The binder covered a largely helical surface of phosphoenolpyruvate carboxylase from Gammaproteobacteria, where exposed aromatic and aliphatic side chains lay among charged residues and a few polar loop positions. The binder itself was a 63-residue minibinder that laid two helices against this surface.

The target sequence, possibly a single domain of the enzyme, was: QDNCQQNLPLHIAPVRFASWMGGDRDGNPNVTHQITQEVLWLSRWQAADLYLRDIENLRWELSIQSCSEEMVQAIGSPHPEPYREYLRATRERLKATRHWLAQRLQGLEADDSNVIKSKDELLQPLLLCYRSLIDSNLPEIANGQLLDFFYRVNCFGIVLL

The starting binder was: SSIAEILAEMNELLEDLAKRAKSSDDEEDIEILLISMKILKRLIAALQKINAEEEERERERRR

Co-folded model of the target and the binder:
Amino acid sequence: QDNCQQNLPLHIAPVRFASWMGGDRDGNPNVTHQITQEVLWLSRWQAADLYLRDIENLRWELSIQSCSEEMVQAIGSPHPEPYREYLRATRERLKATRHWLAQRLQGLEADDSNVIKSKDELLQPLLLCYRSLIDSNLPEIANGQLLDFFYRVNCFGIVLL
Amino acid sequence: SSIAEILAEMNELLEDLAKRAKSSDDEEDIEILLISMKILKRLIAALQKINAEEEERERERRR
């Protein structure tokens, strides 16, 4: 499959189950359409859940005031904690995505207007933070947890398989 | 690789979700975790049935 630079998370078991089912298990009465669908949605739910935890950790860690002019423009004004403020929107979209997936798992219709629908929608905010930290002469911070998270999102996405 | 490894990982996930649901003080978070646990339990049971069928086929093949 994909050879990412980062180690794969050990707790993406639904993805491994989905991959296994995609092999030569066609016709097995226990591999139903409902099970297939639930595995795919649960995989996406787990990815969103893990990224939400990653975003909260980043927001907690990035209590830095120094930022690029690009970041100020993205927020709309100077801010004492620009990274925390900027990533607030991403956090809310991850919460909405996780909630939407939980509703779908229950067989309910749910509003998807704030749902993250591609990995680029996660990657772009992280890239802006990265550029801002480099511009602020903070490469050790940029190349820490932020870069690790970026690579995980790039490798696993939020729309799996 | 093997169904047994996938089952072990799914059970580990289930235990993690259960611990988080017990320790959380956010009612919305608890509700979402419980929904996911319910589905995961159903999937574990389904995979256990598939695994039992595969083991039976292996034994028949060795005859």
């Amino acid at each position: 499959q994909d050879n990412c630079q980062q180690n794969l998370p050990l707790h993406i078991a639904p993805v491994r189950f989905a991959s296994w089912m995609g092999g030569d298990r066609d016709g097995n009465p226990n591999v139903t359409h409902q099970i297939t669908q639930e595995v795919l949605w649960l995989s996406r739910w787990q990815a969103a859940d893990l990224y939400l935890r990653d975003i909260e950790n980043l927001r907690w860690e990035l209590s830095i005031q120094s930022c690029s002019e690009e970041m100020v423009q993205a927020i709309g004004s100077p801010h004492p904690e620009p990274y925390r403020e900027y990533l607030r929107a991403t956090r809310e979209r991850l919460k909405a995505t996780r909630h939407w997936l939980a509703q779908r798992l229950q067989g309910l219709e749910a509003d998807d207007s704030n749902v993250i629908k591609s990995k680029d929608e996660l990657l772009q905010p992280l890239l802006l933070c990265y550029r801002s930290l480099i511009d602020s002469n903070l490469p050790e911070i940029a190349n820490g947890q932020l870069l690790d998270f970026f690579y995980r999102v790039n490798c696993f996405g939020i729309v799996l398989l | 690789s093997s169904i047994a490894e996938i089952l072990a990982e799914m059970n580990e996930l289930l235990e993690d979700l259960a611990k988080r649901a017990k320790s959380s003080d956010d009612e919305e978070d608890i509700e979402i975790l419980l929904i996911s646990m319910k589905i995961l339990k159903r999937l574990i049971a389904a995979l256990q049935k598939i695994n039992a069928e595969e083991e039976e086929r292996e034994r028949e093949r060795r005859r």

All structures and binding outcomes described here were predicted by computation, and none was measured.

At the start, the binder's first helix ran past target R16, F17 and W20 towards W45. Its second helix crossed target W45, L42 and F17 on the way to the loop bearing N30. Salt bridges tied the binder to target R16, R25, E38, D49 and R98. In each round a script applied one or more mutations to the best design so far, called the baseline, and the variant was compared with it.

The first round made the mutation A46V in the second helix, where the alanine only grazed target I35. The variant ranked better and became the baseline. Valine rested properly against target I35, suggesting that its extra methyl groups filled a hydrophobic gap that alanine had left open.

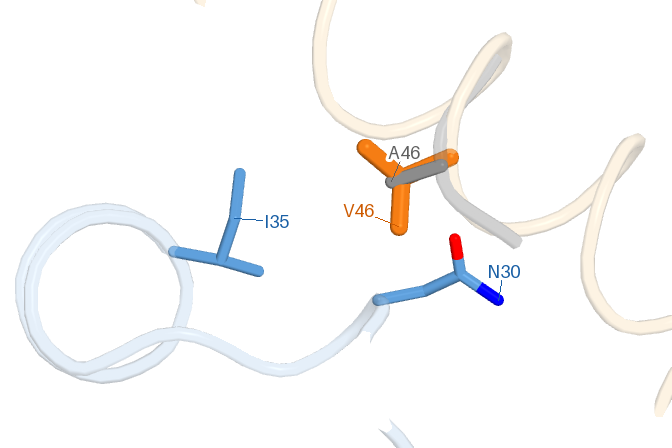
Binder mutation A46V beside target N30 and I35, with the old side chain in gray, the new one in orange and the target's residues in blue. Only one of the repeated predictions is pictured each time, with dashes for its possible hydrogen bonds; some don't hold up in repeat predictions, and the text doesn't count them.

Next came L43I, at a second-helix leucine nestled among target F17, I35, E38 and V39. The ranking was essentially unchanged, and leucine stayed. Isoleucine kept these contacts except that with target I35, which binder R42 picked up, while binder M10 gained target P14. The site apparently accepted either branching pattern in a hydrophobic side chain of this size.

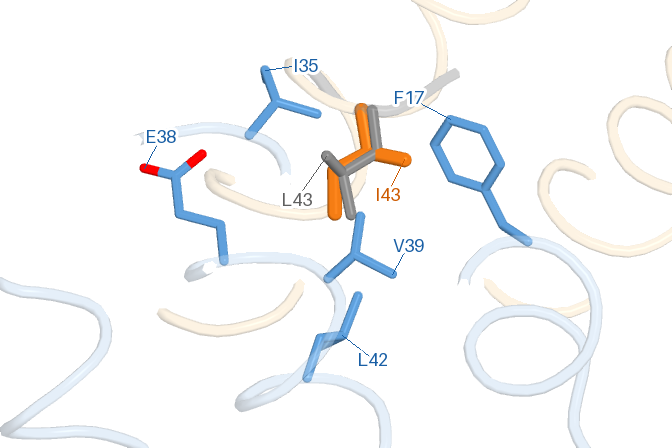
Binder mutation L43I among target F17, I35, E38, V39 and L42.

L13W enlarged a first-helix residue that lay against target P14 and Q46. This variant ranked about level with the baseline and was set aside. Tryptophan retained both partners and also reached target L42 and W45. There was evidently room for the ring, but the added contacts brought no predicted advantage.

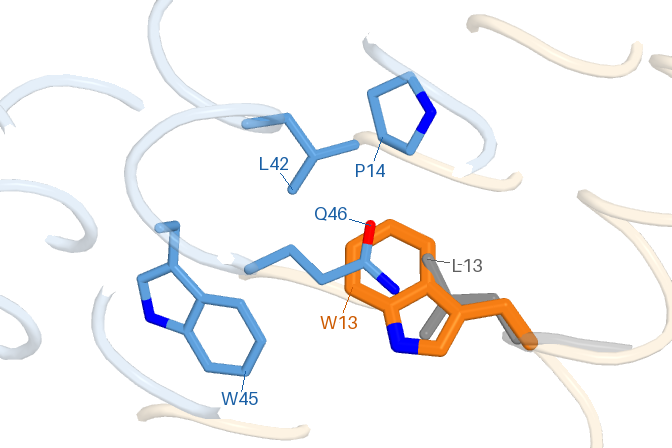
Binder mutation L13W with target P14, L42, W45 and Q46.

Near the binder's N terminus, S2E replaced a loop serine that brushed target R16 and W20. It ranked neither better nor worse and was not adopted. The glutamate leaned on target W20 but brought its negative charge close to target D24, so a small gain in packing may have been offset by repulsion.

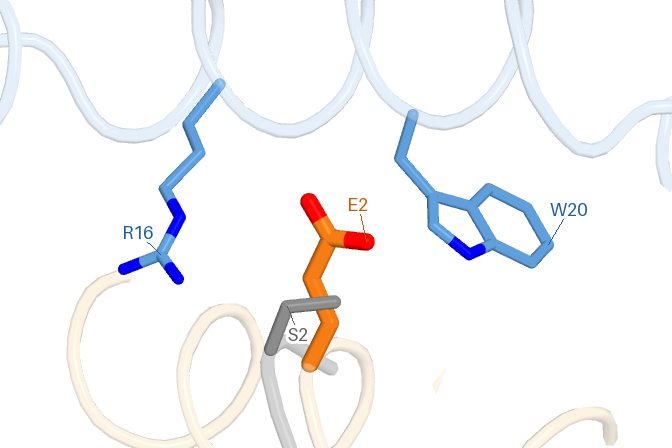
Binder mutation S2E near target R16 and W20.

The fifth round combined L43Q, K49N and E53D in the second helix. Binder L43 sat in the pocket around target F17 and V39, while K49 lay against target N30 and E53 hydrogen-bonded to it. The combination ranked far worse and was discarded. No reliable bound arrangement was predicted, so there were no new contacts to inspect. Putting a polar amide in a largely hydrophobic pocket was a plausible cause, although this round could not separate it from the changes beside target N30.

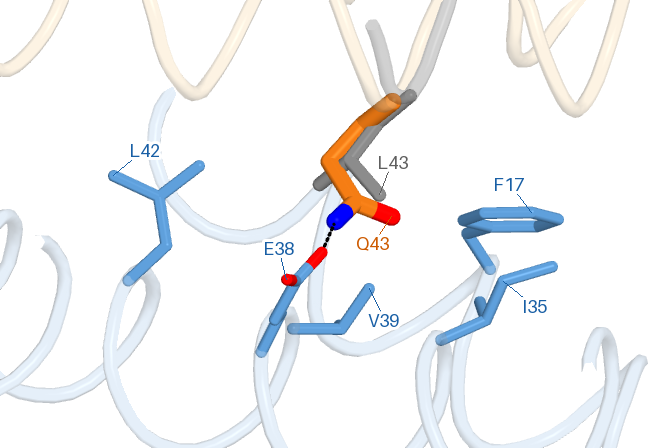
Binder mutation L43Q with target F17, I35, E38, V39 and L42.

I3L altered the beginning of the first helix, where isoleucine touched target W20. The ranking held steady, and the baseline was retained. Leucine met the same tryptophan, though binder L43 lost contact with target F17. Either aliphatic side chain seemed adequate to cover this part of the indole ring.

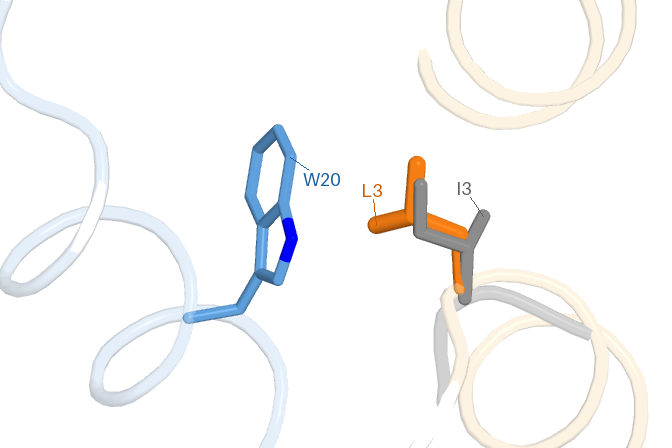
Binder mutation I3L against target W20.

With E5A, the first helix gave up a glutamate that formed a salt bridge with target R16. The variant ranked much as the baseline did and was not carried forward. Alanine made no lasting contact with the target. The bridge was probably dispensable because binder E9 also paired with that arginine.

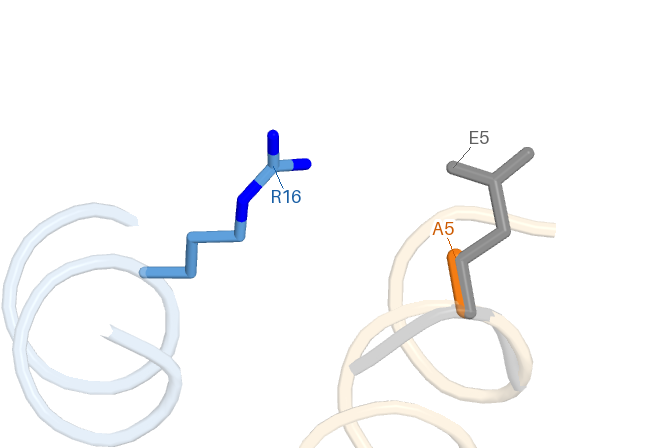
Binder mutation E5A near target R16.

The eighth round joined S2E and I3L with M10Q. Binder S2 and I3 lay by target W20, and M10, in the first helix, contacted target A13 and F17. Together the mutations ranked far worse, and none was kept. E2 and L3 behaved as they had separately, while glutamine stayed against target A13 and hydrogen-bonded to its backbone but left F17. Along the second helix, binder I32 lost target H99, binder I35 lost target A102, and binder S36 lost its hydrogen bond to target W45. Since the first two mutations had been neutral alone, the cost seemed to arise from M10Q in this setting or from the combination, perhaps through a shift of the whole binder.

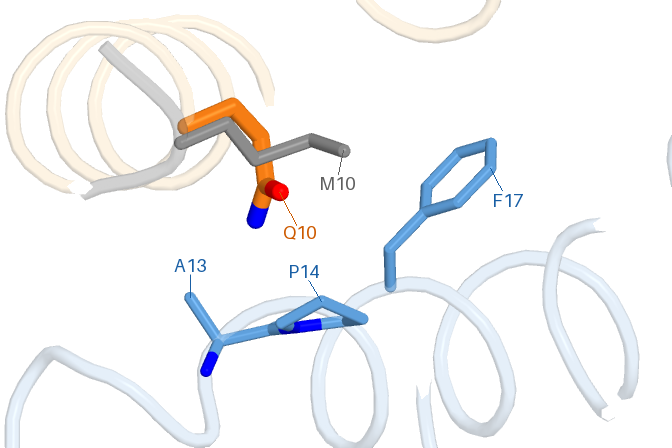
Binder mutation M10Q with target A13, P14 and F17.

R20H, I32L and I39Y were then introduced together. Binder R20, in the first helix, formed a salt bridge with target D49, close to the like charges of target R53 and R98. In the second helix, I32 contacted target W45, R98, H99 and A102, and I39 lay against target E38 and L105. The result ranked far worse and was dropped. The prediction did not settle on a trustworthy complex. Loss of the salt bridge, a poorer fit at position 32 or crowding by the tyrosine could each have contributed.

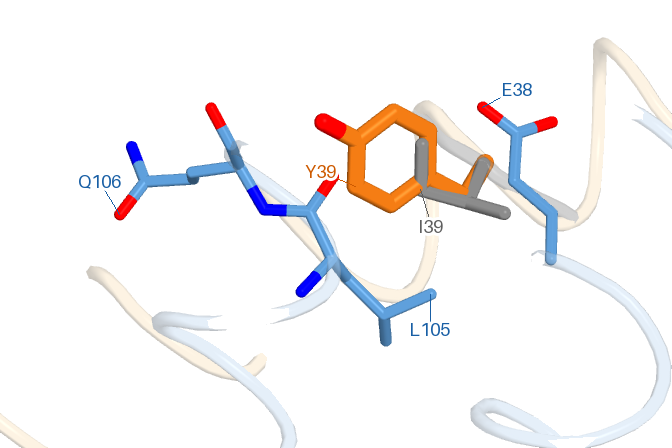
Binder mutation I39Y, with the variant laid onto the earlier design's pose, beside target E38, L105 and Q106.

The tenth round tested E53D alone, shortening the glutamate that hydrogen-bonded to target N30. It made no real difference to the ranking, and glutamate remained. Aspartate only skimmed target N30, implying that the hydrogen bond contributed little. This also made L43Q or K49N a likelier source of the decline in the fifth round.

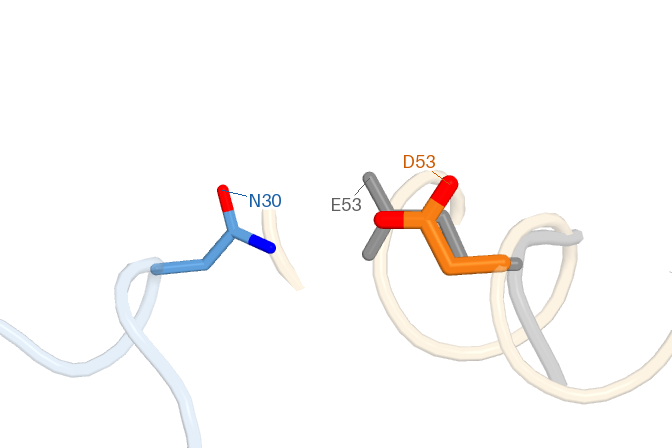
Binder mutation E53D next to target N30.

Another round brought together D16E, K49A and I50M. Binder D16, in the first helix, had no persistent target partner, whereas K49 touched target N30 and I50 lay against both target W20 and N30. This design ranked far worse, leaving the baseline in place. Its position on the target could not be predicted with confidence. The changes at 49 and 50 were the more likely causes, since both altered residues at the N30 loop, but neither was tested alone.

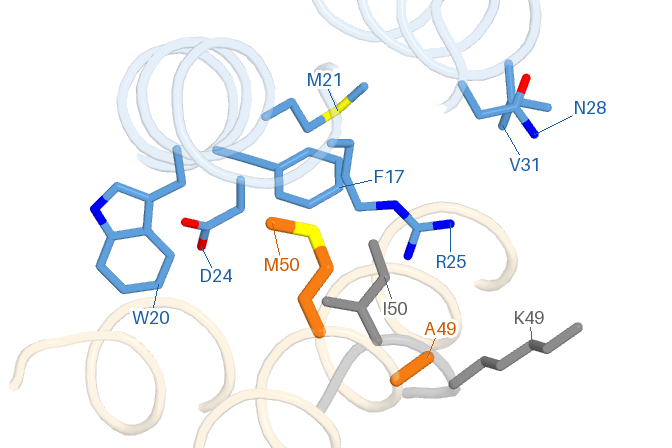
Binder mutations I50M and K49A with target F17, W20, M21, D24, R25, N28 and V31.

I3F, I6D and M10W remodelled one face of the first helix. Binder I3 had touched target W20, I6 had covered target R16, F17 and W20, and M10 had met target A13 and F17. The variant ranked worse and was rejected. Phenylalanine found no stable contact, aspartate only grazed target R16, and tryptophan lay against target V15 and F17. Binder E5 also lost its salt bridge, binder L13 lost target P14, and binder I39 lost target E38. Replacing a hydrophobic residue with a short, charged one beside the target's aromatic rings was a likely cost, though the two bulkier substitutions may have shared in it.

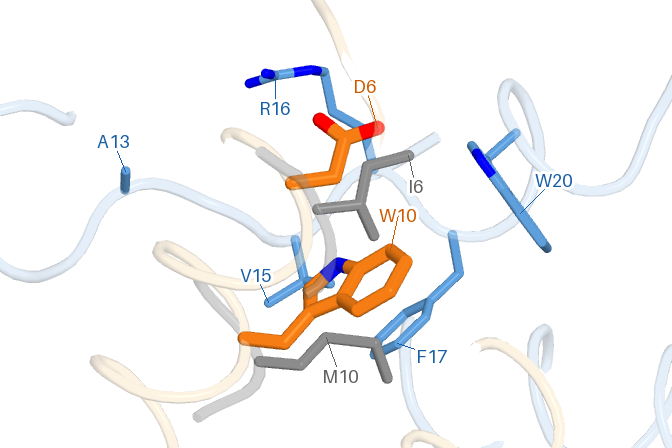
Binder mutations I6D and M10W with target A13, V15, R16, F17 and W20.

R42E reversed the charge of the second-helix arginine that formed a salt bridge with target E38. On its own, this mutation ranked far worse, and arginine was retained. No dependable binding mode emerged. The simplest inference was that an attraction had become a repulsion, with one carboxylate now facing another.

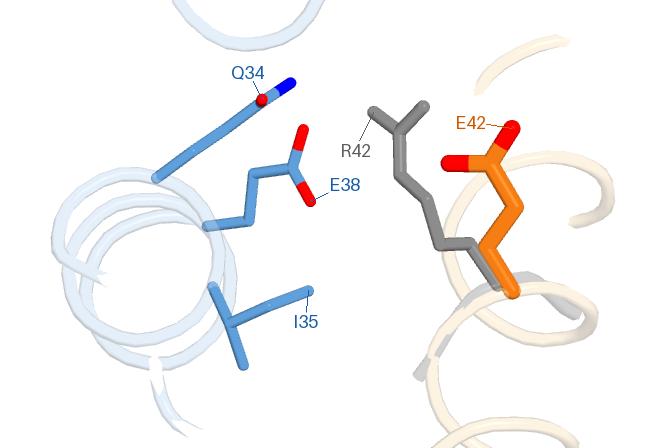
Binder mutation R42E, with the variant laid onto the earlier design's pose, near target Q34, I35 and E38.

In the fourteenth round, S36W replaced a small second-helix residue that lay against target W45 and hydrogen-bonded to it. The change ranked worse and was not kept. Tryptophan reached target W41, L42, W45, L101 and L105, but the hydrogen bond disappeared, binder D29 lost its salt bridge with target R98, and binder I32 lost target R98 and H99. The large ring probably wedged the start of this helix away from the target, costing more than it gained.

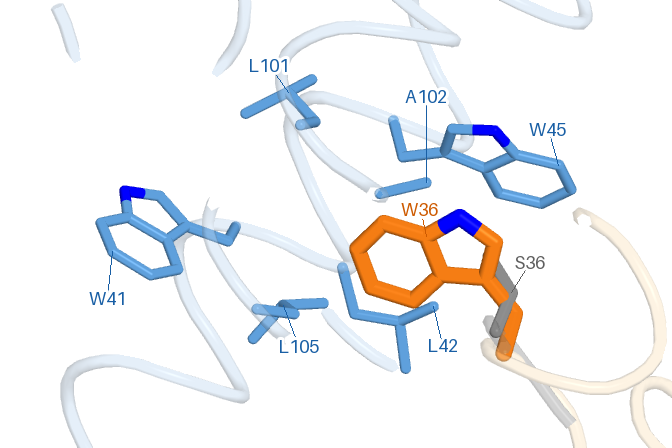
Binder mutation S36W among target W41, L42, W45, L101, A102 and L105.

The following round combined M10Q, S36A and I39A. Binder M10 contacted target A13 and F17, S36 touched and hydrogen-bonded to target W45, and I39 met target E38 and L105. This combination ranked better and became the baseline, with A46V still in place. Glutamine again lay against target A13 and hydrogen-bonded to its backbone, while binder A36 kept contact with target W45 and binder A39 with target L105. Binder L13 gained target A13 and binder L47 gained target W20, although the E5 salt bridge was lost. The small, helix-favoring alanines may have let the binder seat more closely. No single mutation could be credited, and the contrast with the eighth round suggested that the effect of M10Q depended on the accompanying changes.

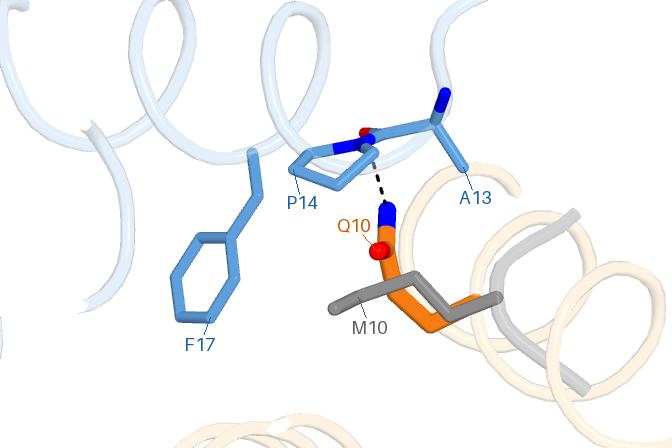
Binder mutation M10Q beside target A13, P14 and F17.

I3A, R20F and E28A were applied to this baseline. Binder I3 touched target W20, R20 paired with target D49, and E28, in the second helix, had only glancing contact with target H99. The variant ranked far worse and was discarded. Alanine at position 3 still met target W20, phenylalanine lay against target R53, and alanine at position 28 made no consistent contact. Loss of the bridge to target D49 was a plausible cause and agreed with the ninth round, though R20 was never changed alone.

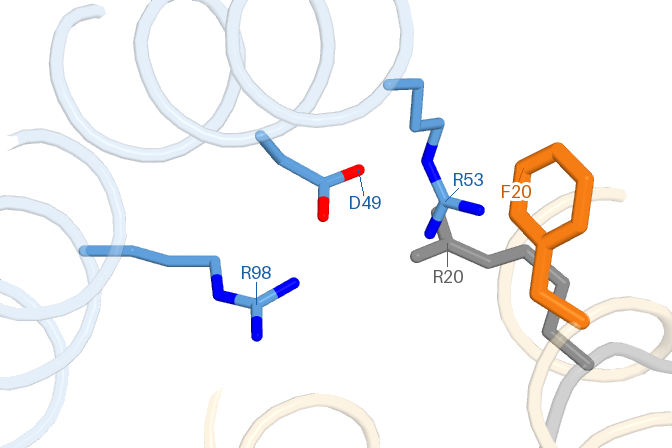
Binder mutation R20F with target D49, R53 and R98.

The best design overall therefore came from the fifteenth round and carried M10Q, S36A, I39A and A46V. It ranked far better than the starting binder, and its interface was predicted with confidence.

Its sequence was: SSIAEILAEQNELLEDLAKRAKSSDDEEDIEILLIAMKALKRLIAVLQKINAEEEERERERRR

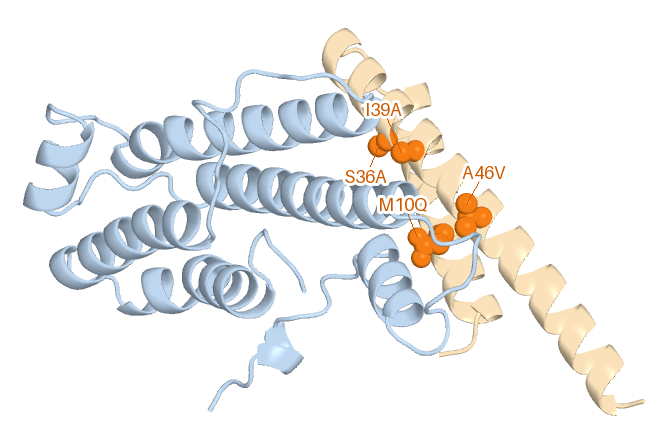
The whole final complex, with the target in pale blue, the binder in pale orange and the side chains that differ from the start as orange spheres.

Taken together, the predictions favored medium-sized hydrophobic side chains over the target's nonpolar surface: binder I3, I6, L47 and I50 around target F17 and W20, leucine or isoleucine at 43 by target V39, and valine at 46 against target I35. Binder L17, I32 and L33 covered target W45. Small residues suited binder positions 36 and 39, facing target W45 and L105, and glutamine at 10 bonded to the target backbone, although these three were favored only as a set. Among the charges, the clearest preference was for arginine over glutamate at binder position 42, opposite target E38. Binder R20, opposite target D49, also seemed worth preserving, whereas the E5 salt bridge and the E53 hydrogen bond were expendable. The predictions argued against an acid at 42 and a bulky ring at 36 and, less certainly because the mutations came in groups, against polar residues at 6 or 43, a ring at 39, and disturbing K49 and I50 beside the target's N30 loop.